Student: Which surface does this minibinder cover on its target, the plasmid replication, integration and excision activator from Streptosporangiaceae?

The target is: MALQGPIPVTFAMVFPHGCYVVGEVEPVKDFDASAGGRFVQARDKQTGELVWQVAVMDGDPTLKPAQKTVAVKILAPVQPVPPAPMPGLPFTPVEFDGLTVTPYVNAAGRLAYSIKVREMHAPRTTAPTTQTASKAPAGKDAA

The starting design is: GGAEEEEYFQAKVVRNLKKIVDRMAKYLPKSPKAKKAKAMFDDPENYSYDDLMVAFFDFLPQYMKKMRRRARAAGGGAADDDDD

Folding the sequences together gives this model.
């Protein structure tokens, strides 16, 4: 099969049930350049930008537990900052822009996708729904 | 490397989920699911990634149900029966 390189996709194509940040955004290690104990952050080969990574939990209830956690790589010149946590939730909902996927076979021998994004932010299509929906008419949630 | 990168990613997920398990277990100290998840995440090297994720996602819904009940009780309308 000759399909290679990143395939542009939308957020809704990858995460139709949304996703949630698990933990912190961290720099991705360049394992080849970091040999010998010095940490060297990876750069994207196509753009030269620094590579960051965040774990997310896929909101799809039909996924097996181990399949719910997904690495998302972020291409950015500075460390991305996740949205503020929501009270009472153990996870923070997020959305991404500028997504691409690259298929590969993981260590378990299964098809997986490497996900790269340009931006991470609070959900826009549902932003500020929970804050304004406590007493508000239903029409305000769409803004 | 995909295998080395994947193991590195999974170790980070386990560390982050341990923090969450520790916080969640405080709200359900007698729950068998909470005790199992906490024990496994306290000693993660003895369990597969799949087993850790199963334990976590088996516990999470119980915590979410507890938090919904607490939010309703704070609002003064806790009339629901505990059906679990």
């Amino acid at each position: 099969m000759a399909l290679q390189g990143p395939i542009p996709v939308t957020f809704a194509m990858v995460f139709p049930h949304g996703c949630y940040v698990v933990g912190e955004v961290e720099p991705v290690k360049d394992f080849d350049a970091s040999a010998g104990g010095r940490f060297v952050q990876a750069r994207d080969k196509q753009t030269g930008e620094l590579v960051w990574q965040v774990a997310v939990m896929d909101g799809d209830p039909t996924l097996k537990p181990a399949q719910k956690t997904v690495a998302v790589k972020i291409l950015a010149p500075v460390q991305p900052v996740p949205p503020a946590p929501m009270p009472g939730l153990p996870f923070t909902p997020v959305e991404f822009d500028g997504l691409t996927v690259t298929p590969y076979v993981n260590a378990a021998g299964r098809l997986a996708y490497s996900i790269k994004v340009r931006e991470m932010h609070a959900p826009r299509t549902t932003a500020p729904t929970t804050q304004t929906a406590s007493k508000a008419p239903a029409g305000k949630d769409a803004a | 490397g995909g295998a080395e990168e994947e193991e590195y990613f999974q170790a980070k997920v386990v560390r982050n989920l341990k923090k969450i398990v520790d916080r969640m277990a405080k709200y359900l100290p007698k729950s068998p699911k909470a005790k199992k998840a906490k024990a496994m995440f306290d000693d993660p090297e003895n369990y597969s990634y799949d087993d850790l994720m199963v334990a976590f996602f088996d516990f999470l819904p119980q915590y979410m149900k507890k938090m919904r009940r607490r939010a309703r009780a704070a609002g003064g309308g806790a009339a629901d029966d505990d059906d679990d």

Tutor: It covers a set of strands carrying A55, T69 and A71, a short helix at P65 and A66, and loops around E26, F31 and F91. Binder helix 1 lies across the strands, while helix 3 runs from the short helix to the target's P90 and F91. All structures and binding outcomes here are predicted from models of the complex, with nothing measured.

Student: Binder Y8 rests on target F31, and F9 on target A55, T69, V70 and A71. What does Y8F+F9L do?

Tutor: It ranks lower, so the start remains the working design. F8 still meets F31, but L9 keeps only A71. Leucine probably covers the strands less well than a flat ring.

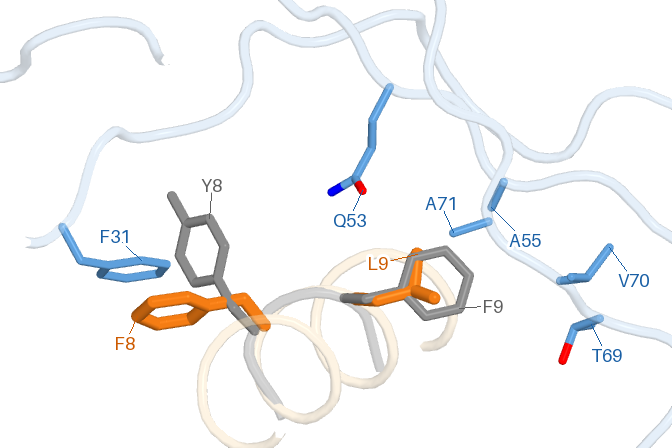
Binder F9L and Y8F, with old side chains gray and new ones orange, near target F31, A55, T69 and A71 in blue. Throughout, dashed lines are the polar contacts of just the one model drawn; some don't hold up in repeat predictions, and the text doesn't count them.

Student: And E6D+F56I? Binder E6 has no stable contact, and F56 leans on target F91.

Tutor: The ranking is about level, and neither mutation is kept. D6 finds no partner and I56 only grazes F91, suggesting that the ring at 56 is dispensable.

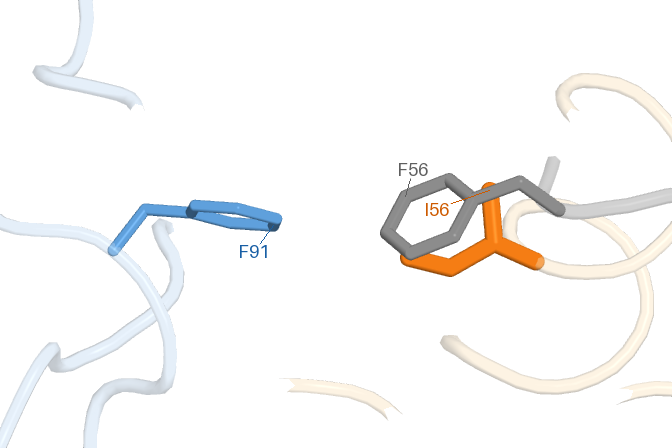
Binder F56I beside target F91.

Student: K12H+F56L changes that ring along with binder K12, which forms a salt bridge with target E26. How does it fare?

Tutor: It ranks higher and becomes the working design. H12 hydrogen-bonds to E26 and packs against it, while L56 hardly reaches F91. Binder L60 gains target P90, and binder V54 loosens from target P65. Histidine may fit well beside E26, but either mutation could be responsible.

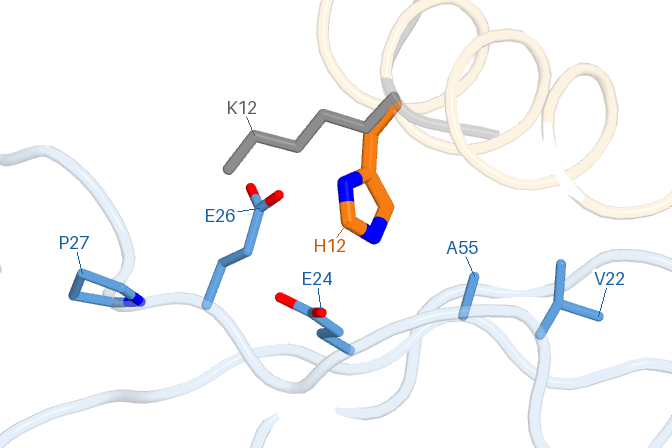
Binder K12H near target E24, E26 and P27.

Student: Binder Y8 now brushes target P27, and F9 still spans the strands. What about Y8I+F9M?

Tutor: This mutant is expected to be a weaker binder and is dropped. I8 has no lasting contact, M9 holds only target A55 and T69, and binder N16 loses target V22. Reduced coverage of the strands is again a plausible cause.

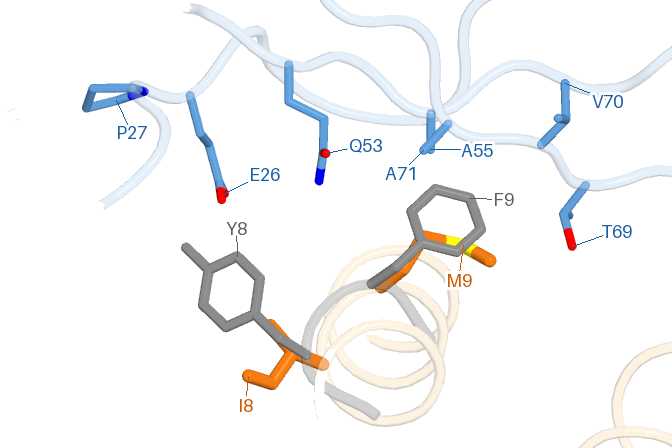
Binder F9M and Y8I near target P27, A55, T69 and A71.

Student: Binder E4 lies against target F31, and M53 against target P65 and A66. What happens with E4M+M53W?

Tutor: It ranks worse, so the working design stands. M4 leaves F31, and W53 trades A66 for target M57. Binder L56 takes over from L60 against target F91. The bulky indole may disturb the packing of helix 3, though its effect is not isolated.

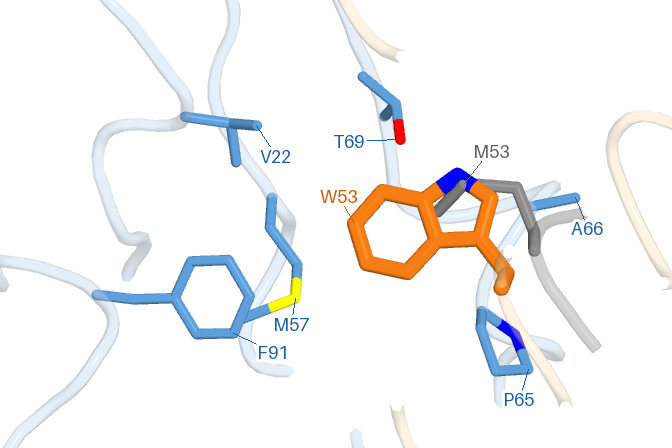
Binder M53W near target M57, P65 and A66.

Student: R15G+F57W alters binder R15, salt-bridged to target E26, and binder F57, nestled against target M57, P65 and K68. What follows?

Tutor: It ranks far lower and is discarded. No reliable binding arrangement emerges, so there are no new contacts to read. Glycine removes the charge and may destabilize the helix, while tryptophan may be too large.

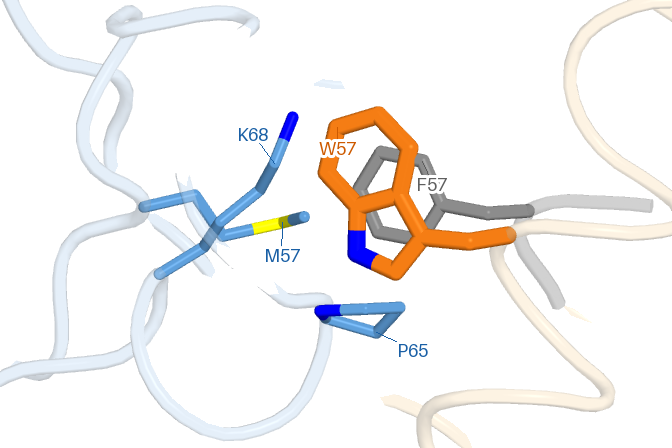
Binder F57W beside target M57, P65 and K68.

Student: What about F57W+Y63N, where binder Y63 rests on target P90?

Tutor: That also ranks far worse and is dropped, with its placement uncertain. The shared F57W suggests a size limit there, but it never appears alone, and losing tyrosine's contact with proline could hurt too.

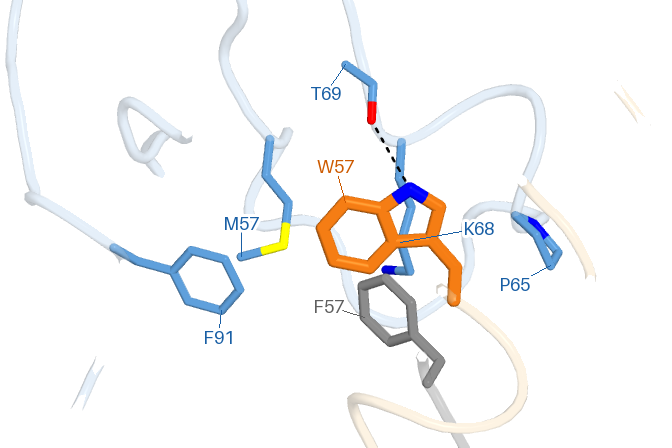
Binder F57W among target M57, P65, K68, T69 and F91.

Student: Binder Q10 has no regular partner, and binder V54 just skims target P65. How does Q10R+V54D do?

Tutor: It ranks better, and both mutations are carried forward. R10 and D54 engage the target no more than their predecessors, so the contacts do not explain the gain. Charged side chains may simply suit these peripheral positions.

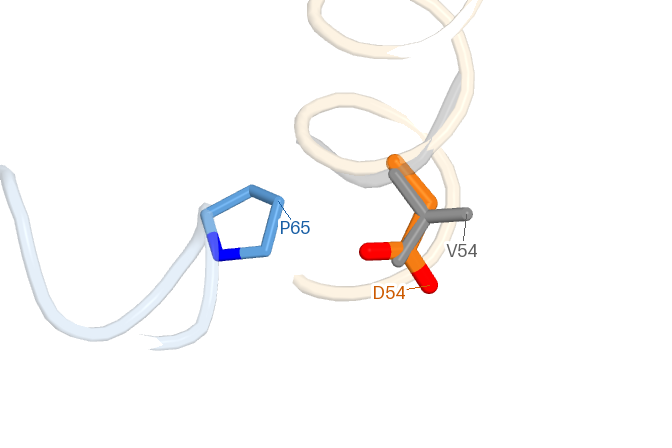
Binder V54D beside target P65.

Student: Binder Y49 sits on target A66 and hydrogen-bonds to target T69, while binder M67 meets target G88. What does Y49R+M67R give?

Tutor: A much weaker binder is expected, and the working design stays. The mutant cannot be placed with confidence. Both sites lose uncharged packing groups, which flexible, charged arginines may replace poorly.

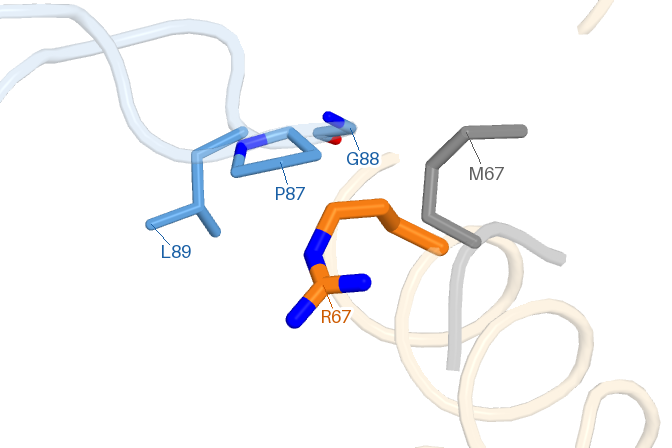
Binder M67R near target P87, G88 and L89.

Student: And H12R+Y49S, changing that tyrosine and the binder histidine bonded to target E26?

Tutor: It ranks far lower, lacks a dependable pose and is set aside. Serine has a hydroxyl but is probably too short to bridge target A66 and T69 as tyrosine does. R12 may also contribute.

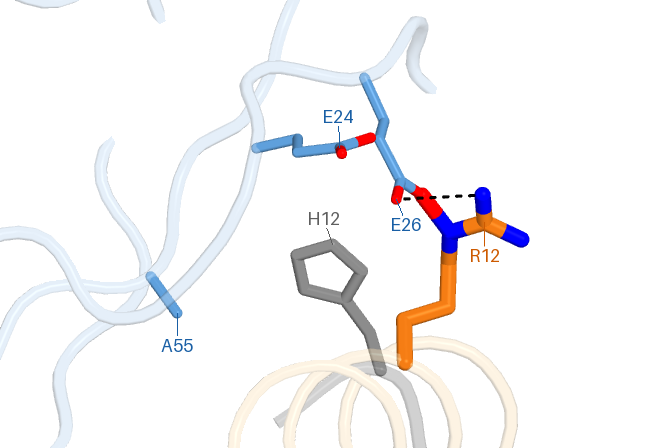
Binder H12R near target E24, E26 and A55.

Student: F9H+R68T replaces the binder's ring on the strands and its R68, which grazes target T130. Where does it rank?

Tutor: About the same, and it is not kept. The binder shifts: H9 meets target V28, A71 and K73 and hydrogen-bonds to target Q53, while T68 has no stable partner. Binder Y8 gains target K29, but contacts with target V22, P90 and F91 are lost. A polar ring seems to allow a different, comparable fit.

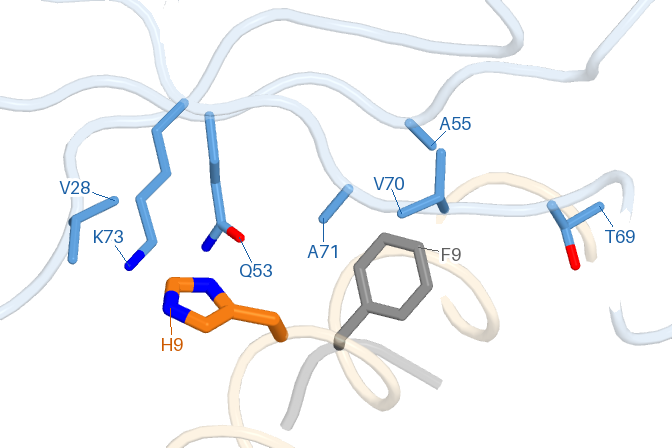
Binder F9H near target V28, Q53, A71 and K73.

Student: Binder E4 is now only lightly against target F31, and binder M24 rests on target P90. What of E4F+M24I?

Tutor: The rank hardly moves, so the working design is unchanged. F4 finds no steady contact, and I24 keeps P90. Binder R23 bonds to the P90 backbone and binder D50 meets target A66, but Y8 loses F31. These changes may cancel.

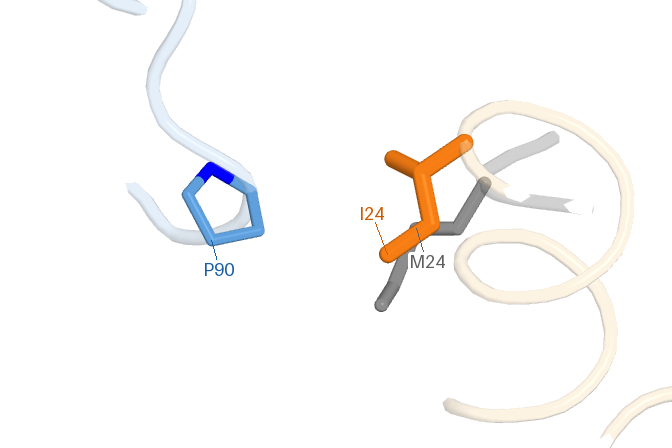
Binder M24I beside target P90.

Student: What about H12M+N16H? Binder H12 bonds to target E26, while N16 covers target V22 and G23 and bonds to the backbone of E24.

Tutor: This mutant is expected to be a stronger binder and becomes the working design. M12 lies against target E26, Q53 and V54. H16 covers V22, G23 and E24 and hydrogen-bonds to E26. The two may cooperate, with histidine taking over the polar bond while methionine extends the packing onto a strand.

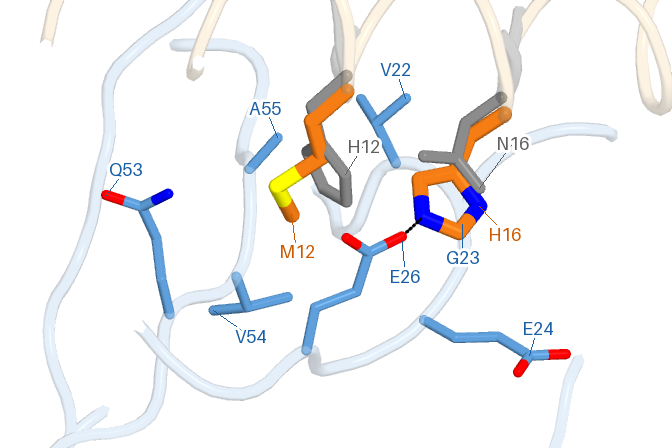
Binder N16H and H12M near target V22, E24, E26, Q53 and V54.

Student: Binder V13 touches target T69, and L17 sits among target V22, M57 and F91. How does V13S+L17M fare?

Tutor: It ranks far worse and is dropped, with no trustworthy pose. Serine gives up nonpolar surface and methionine changes leucine's branched shape, so either might spoil a close fit.

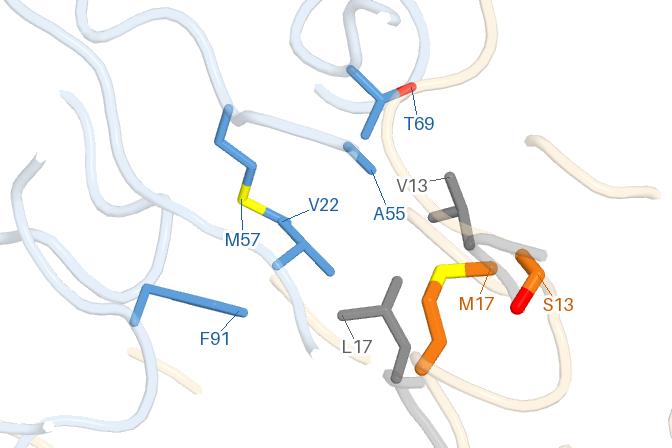
Binder L17M and V13S, overlaid on the earlier design's pose, near target V22, M57, T69 and F91.

Student: And E4I+M64Y, with binder E4 against target F31 and M64 against target P90?

Tutor: It roughly ties with the working design, which stays. Both replacements keep those partners, while binder E5 gains F31 and binder M67 loses target G88. These outer positions appear tolerant.

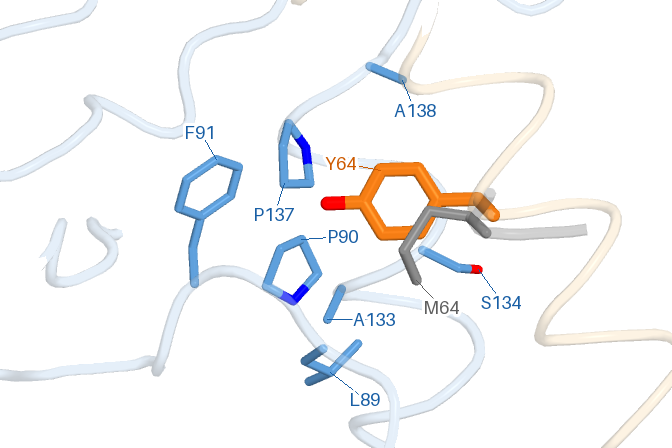
Binder M64Y near target L89, P90 and F91.

Student: Binder H16 bonds to target E26, and L56 only brushes target M57 and F91. What does H16K+L56F do?

Tutor: It ranks lower and is not adopted. K16 forms a salt bridge with E26 and a bond to the target E24 backbone, and F56 reaches F91. However, position 16 loses target G23, binder L17 loses target V22, and binder I20 loses target P90. The lost packing may outweigh the new charge pair.

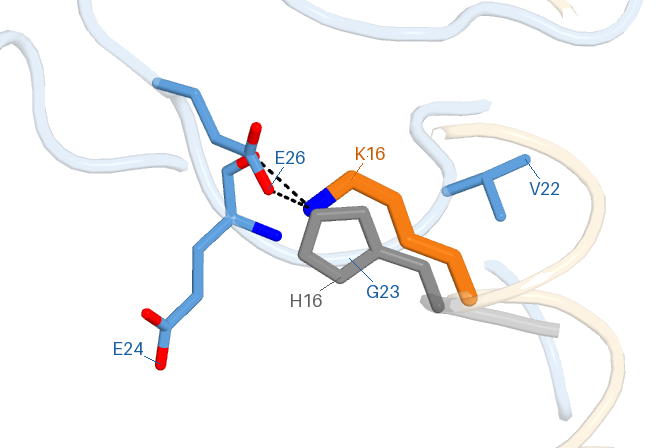
Binder H16K near target V22, G23, E24 and E26.

Student: What about E4Y+M53Q, with binder E4 on target F31 and M53 on target P65 and A66?

Tutor: It ranks far lower and is discarded. Y4 scarcely meets F31. The binder's Q53 keeps P65 and hydrogen-bonds to target T69 but loses A66, and binder L17 and I20 each lose some packing. Other substitutions at 4 appear in level-ranking mutants, so the polar amide at 53 is the likelier cause.

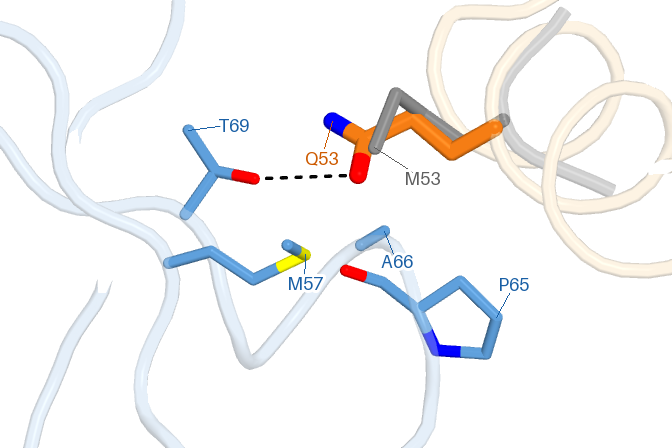
Binder M53Q near target M57, P65, A66 and T69.

Student: And F9M+Y49V, replacing the binder's ring on the strands and its tyrosine on target A66 and T69?

Tutor: It is expected to be a far weaker binder and is not kept. Its position on the target is unresolved. Valine cannot supply tyrosine's hydrogen bond, and removing both rings probably loosens both helices from the target.

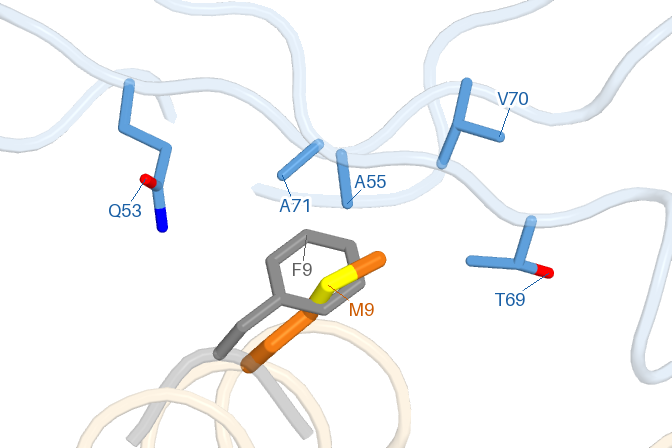
Binder F9M near target A55, T69, V70 and A71.

Student: Which design ranks best overall?

Tutor: The one carrying Q10R+K12M+N16H+V54D+F56L. It ranks far higher than the start, and its interface is predicted with confidence.

Its sequence is: GGAEEEEYFRAMVVRHLKKIVDRMAKYLPKSPKAKKAKAMFDDPENYSYDDLMDALFDFLPQYMKKMRRRARAAGGGAADDDDD

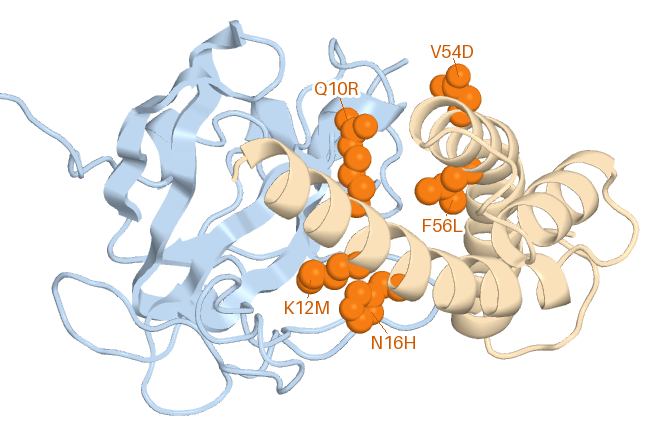
The whole final complex, with the target pale blue, the binder pale orange and side chains that differ from the start as orange spheres.

Student: So what does this target want from a binder?

Tutor: The mutations come in pairs, so individual roles are inferred. On binder helix 1, the predictions favor a flat ring at 9 over the strands, nonpolar V13 and L17, and M12 with H16 around target E26, where binder R15 adds a salt bridge.

On helix 3, they favor Y49 for packing and its bond to target T69, with M53 and F57 against the target's short helix. Binder I20, L60, Y63 and M64 cover target P90 and F91. Binder positions 10 and 54 accept charge, 56 needs no ring, and 4, 24 and 64 allow some variation.

The predictions argue against leucine or methionine at 9, serine at 13, replacing Y49, tryptophan at 53 or 57, and glutamine at 53. They also caution against gaining a hydrogen bond or salt bridge at the cost of nearby packing.